Fitting a nanobody to a site of mixed charge and nonpolar surface

The site poses a chemical problem: acidic side chains and exposed backbone lie close to aromatic and aliphatic patches. A binder has to cover the nonpolar surface while finding partners for the polar groups it takes away from water. The target is a bacterial large polyvalent protein associated domain-containing protein, possibly just one domain of it, and the binder is a nanobody. Nothing here is measured: all structures and effects on binding are predicted.

Target sequence: MKDERGLYYHPFPQNTHVRMYVRETGEGTCFRLWNSDDPNLWEEHGWVSYDAIRQASAMYKGEGFNPNEAYDIEVARELLRKTS

Starting nanobody: DVQLQASGGGSVQAGGSLRLSCVASQNISSFLIVGWYRQVPGSQRERVALIVLAITRYAGSVEGRFTISRDNAKNSIYLQMNNLKPEDSAVYYCRATRESTYWGQGTQVTVSS

Backbone model:
């Protein structure tokens, strides 16, 4: 999917008002959360690299924190591959 | 459905400290963003502190004085407020975001000079 903000997928398929935007940078694949019902979320989340997501997952290991449920690296890489 | 209950507000003299707590009705380990906002009457609600995944962010006016933390085992989000100033007086709201954004009811902080 693509719009004026860039490439995205729906991290919560039951709520398409939420979009996860993806881009490739020098820091690798990056993610940014957007929600049409939460206008401040775009700036609050900002762009977050996959490495930062992996570090957060490791920090909370064993506490039920599973960011890969929303931050899907395989979907992001496929979107970036298809549009390159 | 997620409910957030904020507490720990009160009156304190300038230079004092307060610790705000926000308890969630569900496991907060699934939330991507947690944070604290504040609002004075007649103004927009302003961001005070956020945790985005493992990254903490602060408003410039509170950096070095306030510390946000989360305790997933207790389903709680905290804001330690040190060296309080009269300008910090506001209603403080906790926030948690997953598939939607959920807000607490607020807790009043009053800092007297």
């Amino acid at each position: 999917m693509k719009d004026e903000r860039g490439l995205y997928y729906h991290p919560f398929p039951q709520n398409t008002h939420v979009r996860m935007y993806v881009r490739e940078t020098g820091e690798g694949t990056c993610f940014r959360l957007w929600n049409s019902d939460d206008p401040n979320l775009w700036e609050e989340h900002g762009w977050v690299s996959y490495d930062a997501i992996r570090q957060a997952s490791a920090m909370y290991k064993g506490e039920g924190f599973n960011p890969n449920e929303a931050y899907d690296i395989e979907v992001a890489r496929e979107l970036l591959r298809k549009t390159s | 459905d997620v409910q957030l209950q904020a507490s720990g507000g009160g009156s304190v003299q300038a230079g004092g400290s307060l610790r705000l707590s926000c308890v969630a009705s569900q496991n907060i380990s699934s939330f991507l963003i947690v944070g604290w906002y504040r609002q004075v009457p007649g103004s927009q609600r302003e961001r005070v502190a956020l945790i985005v995944l493992a990254i903490t962010r602060y408003a410039g006016s509170v950096e070095g004085r306030f510390t946000i933390s989360r305790d997933n085992a207790k389903n709680s989000i905290y804001l330690q407020m040190n060296n309080l100033k009269p300008e910090d007086s506001a209603v403080y709201y906790c926030r948690a975001t997953r598939e939607s954004t959920y807000w607490g009811q607020g807790t009043q902080v009053t800092v007297s000079s």

Numbering runs sequentially along each chain, not by an antibody scheme. Every edit is to the nanobody, and each mutant is built from and compared with the working design, the best one so far.

1. The first mutant combines p.Leu32Val in CDR1 with p.Leu50Arg in CDR2, and predicted binding worsens. Val32 still touches target Tyr71, as leucine does, and Arg50 lies against target Glu44 without forming the salt bridge its charge might suggest. Binder Arg57 loses its hydrogen bond to the backbone of target His45. Either edit could be responsible, and the starting sequence remains the working design.

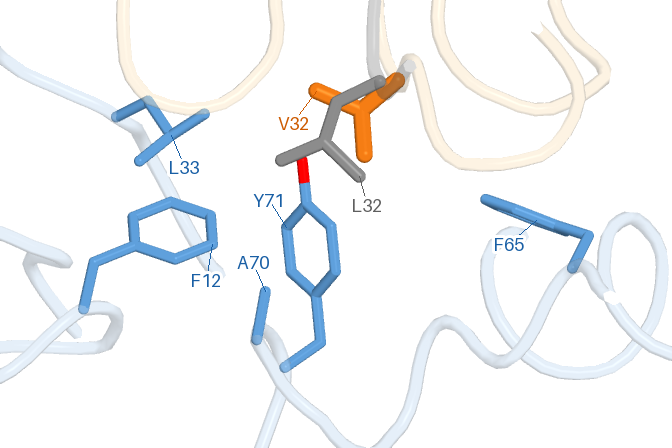
Close-up of p.Leu32Val with the old side chain in gray, the new one in orange and target residues, including Phe12, Leu33 and Tyr71, in blue. Only one of the repeated predictions is pictured each time, with dashes for its possible hydrogen bonds; only those that persist from model to model count as bonds in the text.

2. Under p.Leu53Val in CDR2, predicted binding to the target is improved. The shorter valine keeps leucine's contacts with target Ile53, Phe65 and Tyr71. Nearby, binder Ile55 gains contact with target Val48, while binder Ala54 leaves target Met59. The loop may settle a little differently against this nonpolar patch, though the contacts do not clearly explain the gain. Val53 enters the working design.

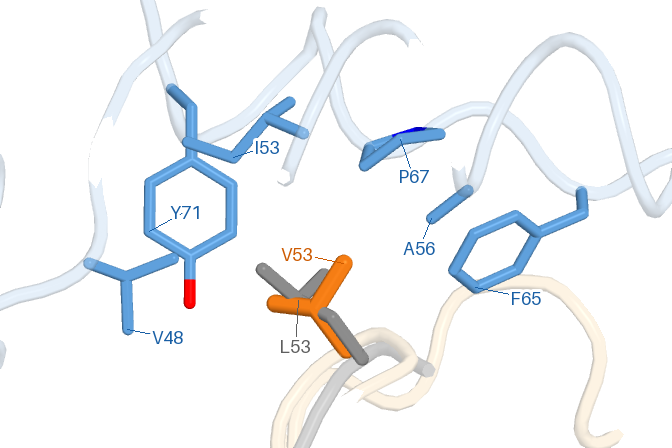
The p.Leu53Val edit beside target Ile53, Phe65 and Tyr71.

3. The mutant carrying p.Ser29Thr in CDR1 roughly matches the working design in predicted binding. Serine touches target Gly64 and hydrogen-bonds to its backbone, whereas threonine keeps only the touch. Binder Val53 and Ala54 pick up target Ala56 and Met59, respectively, which may offset the missing bond. Serine stays.

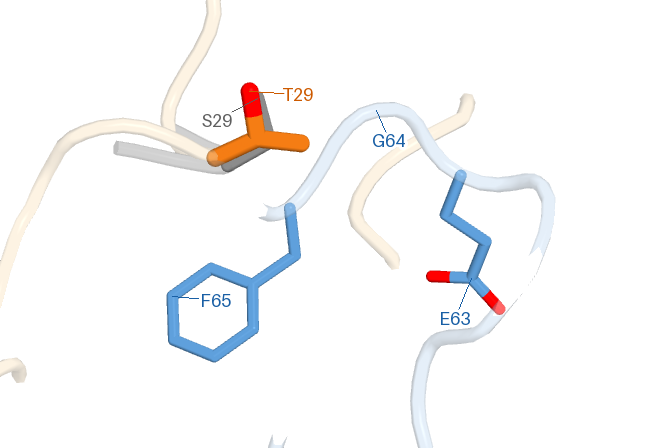
The p.Ser29Thr edit near target Glu63, Gly64 and Phe65.

4. For predicted binding, p.Ser29Phe with p.Ile33Met, both in CDR1, is strongly beneficial. Phe29 gives up serine's hydrogen bond but spreads across target Tyr60, Glu63, Gly64 and Phe65. Where isoleucine reaches only target His45, the flexible Met33 also meets Leu41 and Glu44. Elsewhere, binder Asn72 bonds to the backbone of target Glu63, and binder Thr97 meets target Leu41. Broader burial of surface probably explains the gain, although the share of each edit is unknown. Both are carried forward.

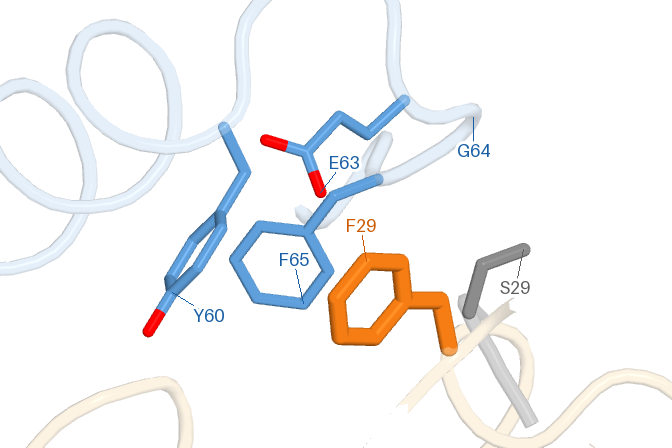
The p.Ser29Phe edit with target Tyr60, Glu63, Gly64 and Phe65.

5. For p.Phe29Gln with p.Arg57Tyr in CDR2, computed binding is much lower. Gln29 hydrogen-bonds to the backbone of target Glu63 and still touches Gly64 and Phe65, but leaves Tyr60. Arginine at 57 donates hydrogen bonds to the backbone of target Glu44 and His45, whereas tyrosine finds no lasting partner. The binder's Ile55 contact with target Val48 and Asn72 bond to target Glu63 also disappear. Removing an aromatic contact and a polar anchor together seems to cost more than the new bond repays. Neither edit is kept.

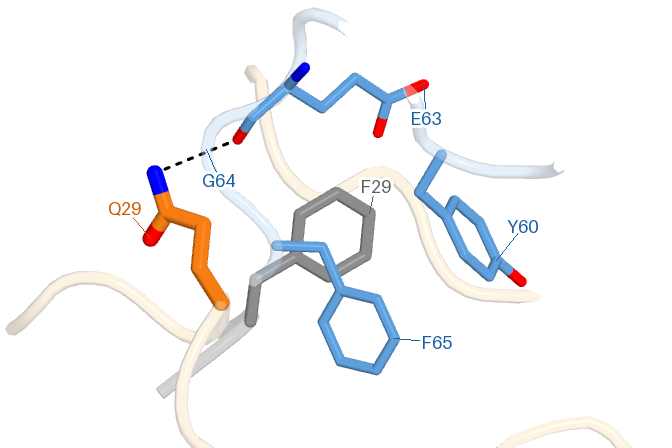
The p.Phe29Gln edit next to target Tyr60, Glu63 and Phe65.

6. With p.Leu32Glu, predicted binding worsens sharply. In the working design, Leu32 nestles among target Phe12, Leu33, Ala70 and Tyr71. The mutant cannot be placed on the target reliably, so its contacts are unknown. A likely cause is the cost of stripping water from a carboxylate in such nonpolar surroundings. Leucine is retained.

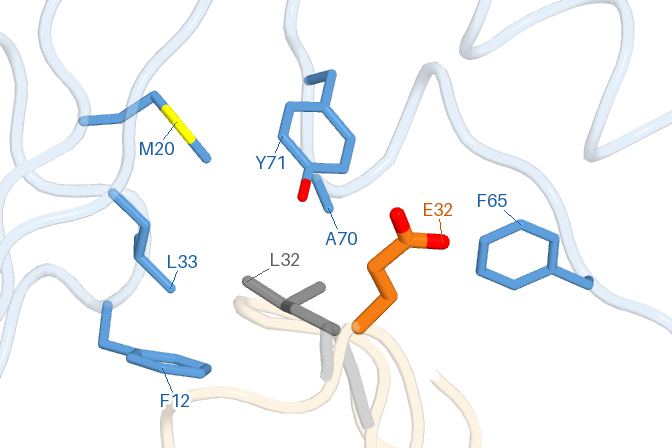
The p.Leu32Glu edit with target Phe12, Leu33, Ala70 and Tyr71.

7. Under p.Leu50Val and p.Val53Phe, modelled binding is severely impaired. Val50 scarcely reaches target Glu44, against which leucine rests. Phe53 keeps target Ile53, Phe65 and Tyr71 and adds Ala56 and Pro67, while binder Phe29 loses target Gly64. The ring may crowd its patch, or the shortened residue 50 may leave a gap. Extra contacts evidently do not guarantee a better fit, and both edits are dropped.

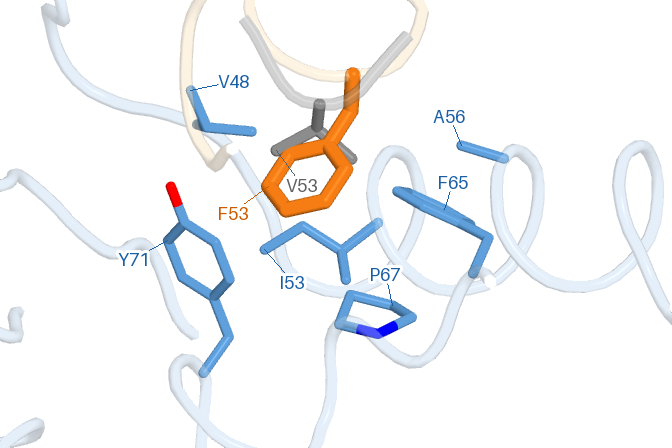
The p.Val53Phe edit among target Ile53, Ala56, Phe65, Pro67 and Tyr71.

8. Carrying p.Arg95Lys and p.Thr97Val in CDR3, this mutant is predicted to outperform the working design. Lysine preserves arginine's salt bridges with target Asp38 and Glu44, and valine, like threonine, sits against target Leu41. Binder Phe29 loses target Gly64. These contacts leave the gain unexplained, though swapping a hydroxyl for a methyl plausibly suits a leucine neighbour. Both edits join the working design.

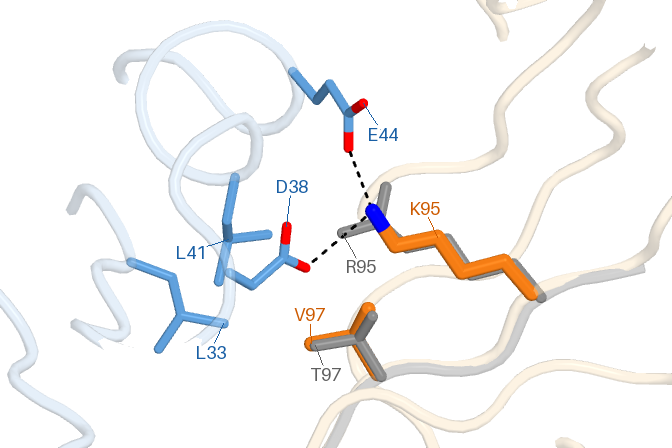
The p.Arg95Lys and p.Thr97Val edits near target Asp38, Leu41 and Glu44.

9. The pairing of p.Val52Tyr in CDR2 and p.Glu99Val in CDR3 is very harmful to predicted binding. Tyr52 keeps valine's contact with target His45, bonds to its backbone and reaches Val48. Val99 retains glutamate's contact with target Phe12 and its backbone bond to Asn15, and now also lies against Gln14 and Asn15. However, binder Leu32 loses target Tyr71, binder Val53 loses target Phe65, and binder Arg57 loses its bond to target His45. The local gains appear to displace established contacts, so the pair is set aside.

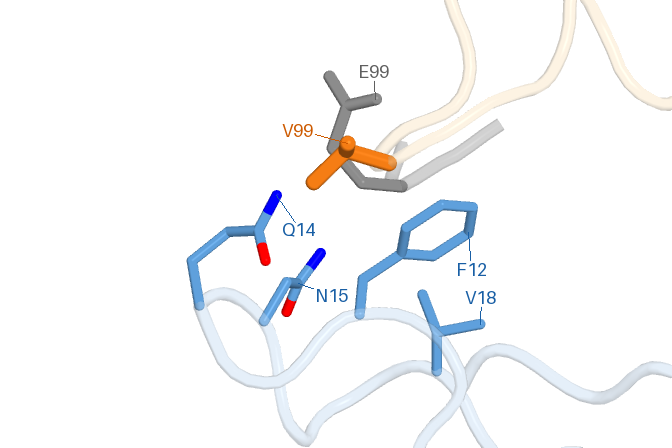
The p.Glu99Val edit beside target Phe12, Gln14 and Asn15.

10. For p.Leu32Phe with p.Thr101Ser in CDR3, expected binding is lower. Phe32 touches target Phe12, Ala70 and Tyr71 but misses Leu33, which leucine reaches. Ser101 keeps both the hydrogen bond and the contact that threonine makes with target Asp38. A flat ring may fit the pocket less well than a branched chain, although an effect of the serine cannot be excluded. The working design stands.

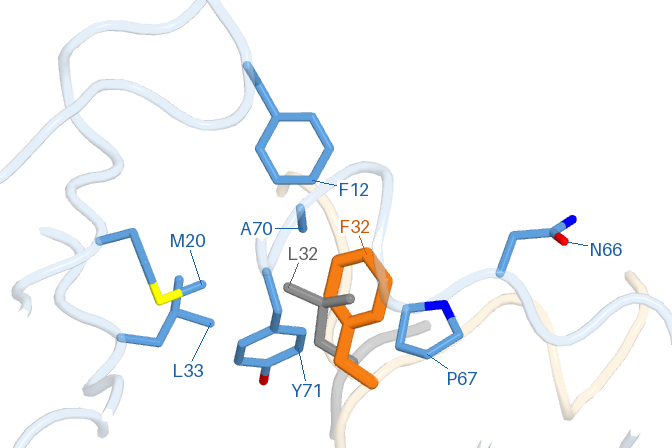
The p.Leu32Phe edit with target Phe12, Leu33, Ala70 and Tyr71.

11. With p.Ser100His in CDR3, predicted binding holds about level. Serine only grazes target Asn15 and Asn35, while histidine forms a hydrogen bond to Asn15. At what seems to be the rim of the interface, such a bond may merely replace one with water. The edit is not adopted.

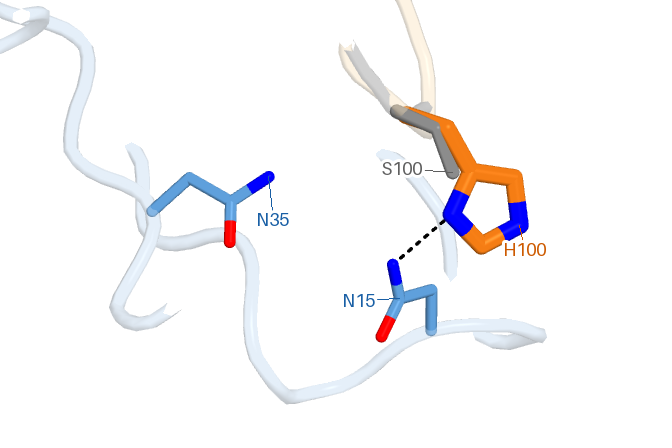
The p.Ser100His edit near target Asn15 and Asn35.

12. Under p.Lys95Arg and p.Arg98Gly in CDR3, computed binding is impaired. The restored Arg95 bridges target Asp38 and Glu44 just as lysine does. Arg98 lies against target Phe12, which glycine hardly reaches, and new contacts from binder Phe29 to target Gly64 and binder Glu99 to target Asn15 do not make up the difference. Glycine may both uncover the ring and loosen the loop, but the reversion at 95 could also contribute. Lys95 and Arg98 stay.

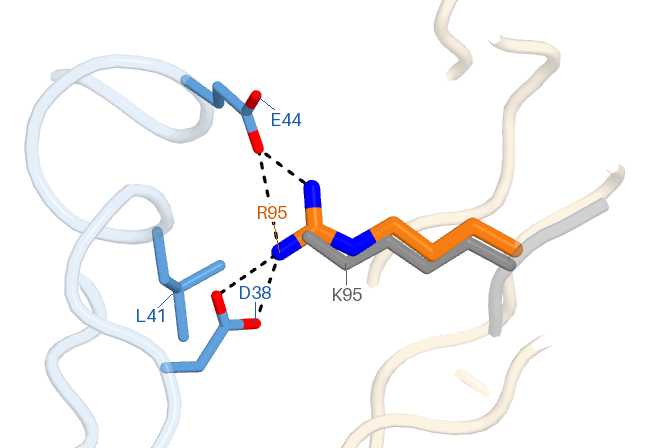
The p.Lys95Arg edit with target Asp38, Leu41 and Glu44.

13. The mutant bearing p.Val52Ser underperforms the working design in predicted binding. Valine rests against target His45, whereas serine only brushes His45 and Val48. This single edit suggests that position 52 needs enough nonpolar bulk to cover the histidine, though the tyrosine in mutant 9 cautions against assuming that bigger is better. Valine remains.

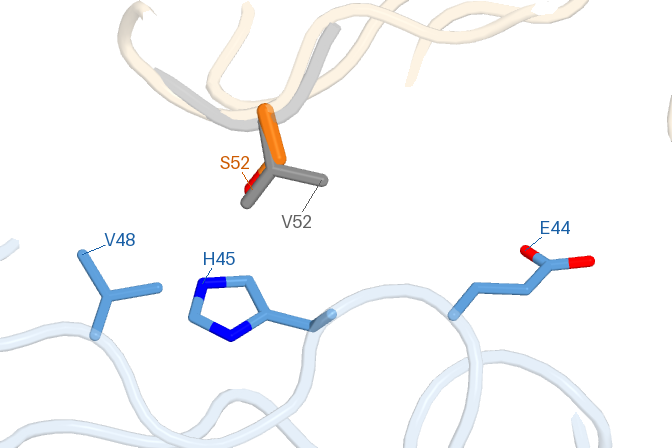
The p.Val52Ser edit beside target Glu44, His45 and Val48.

14. For modelled binding, p.Val97Lys is highly detrimental. Lysine keeps the contact with target Leu41 and adds a salt bridge to Asp38. The binder shifts, however: its Phe29, Leu32 and Val53 lose target Tyr60, Phe12 and Phe65, respectively, while its Val53 and Ile55 gain target Ala56 and Ala52. Asp38 already pairs with binder Lys95, so another positive charge probably offers little to set against the lost aromatic contacts. Val97 is kept.

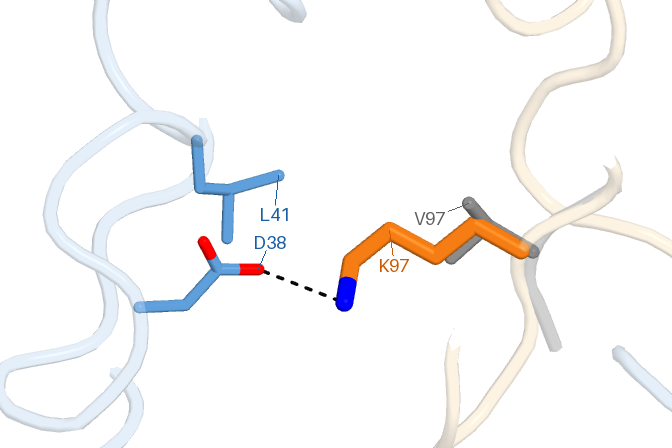
The p.Val97Lys edit near target Asp38 and Leu41, with the old binder laid onto the new pose.

15. For p.Val53Leu, predicted binding is essentially steady. Leucine keeps target Ile53, Phe65 and Tyr71 and adds Val48 and Ala56. Binder Ala54 regains target Met59, but binder Leu32 loses target Tyr71. Since this reverses the edit in mutant 2, valine's earlier advantage seems to depend on the surrounding residues, which have since changed. The working design keeps valine.

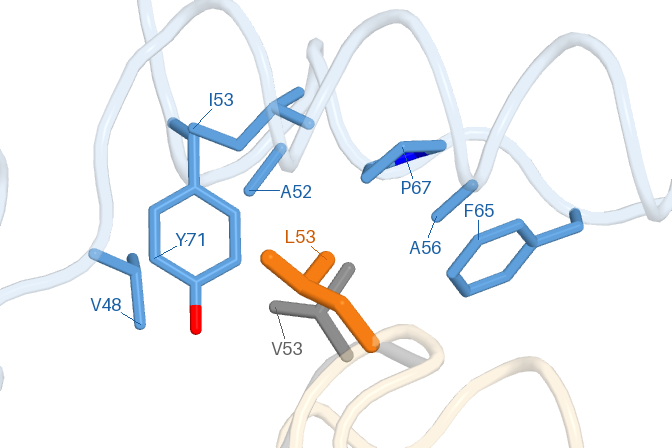
The p.Val53Leu edit among target Val48, Ile53, Ala56, Phe65 and Tyr71.

16. With p.Leu32Ser and p.Ile55Leu in CDR2, predicted binding worsens. Ser32 touches and hydrogen-bonds to target Tyr71 but gives up Phe12, Leu33 and Ala70. Position 55 is marginal either way, with isoleucine skimming target Val48 and Ala52, and leucine only Ala52. Binder Val53 also loses target Phe65, and binder Asn72 its bond to target Glu63. An underfilled pocket around residue 32 is the likelier cause, and neither edit is taken up.

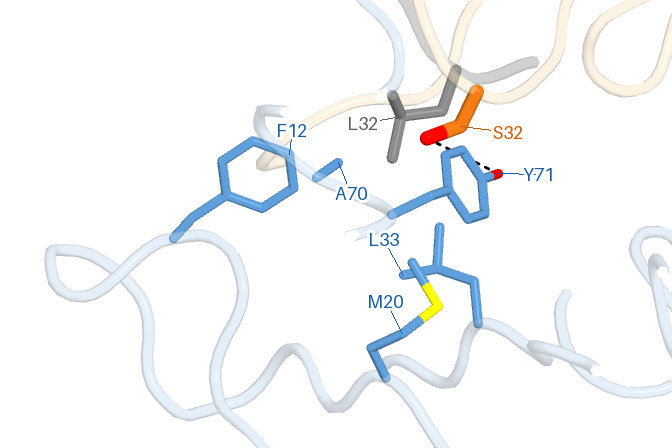
The p.Leu32Ser edit with target Phe12, Leu33, Ala70 and Tyr71.

17. Under p.Phe29Tyr and p.Val53Trp, expected binding is impaired. Tyr29 keeps target Tyr60 but leaves Glu63 and Phe65. Trp53 retains target Ile53 and Tyr71, bonds to the latter, and trades Phe65 for Ala56, Ser57 and Pro67. Binder Asn27 now meets target Tyr60, and binder Ser30 and Arg98 meet target Phe65, while binder Ala54 loses target Ala56 and binder Asn72 its bond to target Glu63. The larger rings seem to rearrange the interface without improving it, and both are discarded.

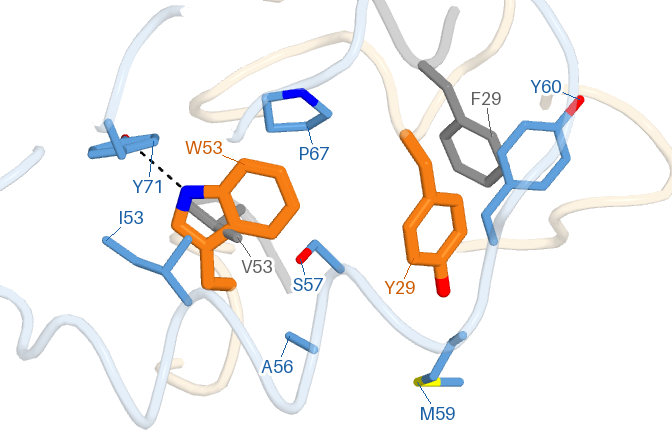
The p.Val53Trp and p.Phe29Tyr edits near target Ile53, Ala56, Tyr60, Pro67 and Tyr71.

The best design overall is mutant 8, which carries p.Ser29Phe, p.Ile33Met, p.Leu53Val, p.Arg95Lys and p.Thr97Val. Its predicted binding is far better than that of the starting nanobody, and its interface is modelled with confidence.

Final nanobody: DVQLQASGGGSVQAGGSLRLSCVASQNIFSFLMVGWYRQVPGSQRERVALIVVAITRYAGSVEGRFTISRDNAKNSIYLQMNNLKPEDSAVYYCKAVRESTYWGQGTQVTVSS

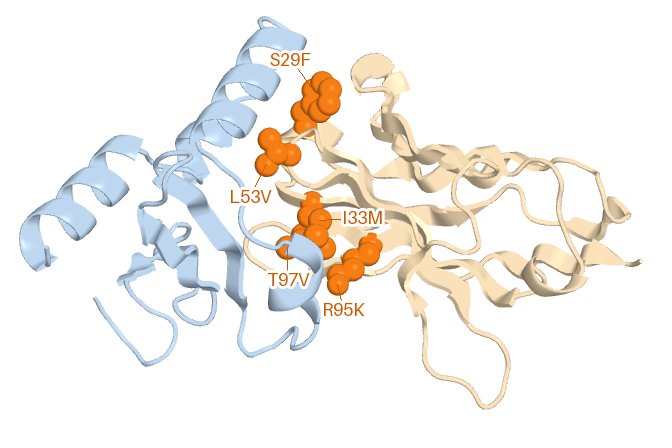
The whole final complex, with the target in pale blue, the binder in pale orange and side chains that differ from the start as orange spheres.

The predictions favor a binder that covers this target's nonpolar patches with closely fitting side chains. Phenylalanine at 29 lies across target Tyr60 and Phe65, leucine at 32 fills the pocket of target Phe12, Leu33, Ala70 and Tyr71, and valine or leucine at 53 meets target Ile53, Phe65 and Tyr71. Binder Met33 and Val97 cover target Leu41, and binder Val52 covers target His45. The preferences at 29, 33 and 95, and for valine over threonine at 97, rest on paired edits.

On the polar side, the favored design places a positive charge at 95 between target Asp38 and Glu44, supported by hydrogen bonds from binder Thr101 and Tyr37, and keeps Arg57 on the backbone of target Glu44 and His45. The predictions argue against an acid at 32, lysine at 97 and serine at 52, and, less directly, against large rings at 52 or 53 and other replacements for Leu32. Above all, they discourage gaining a hydrogen bond or salt bridge at the expense of established nonpolar contacts.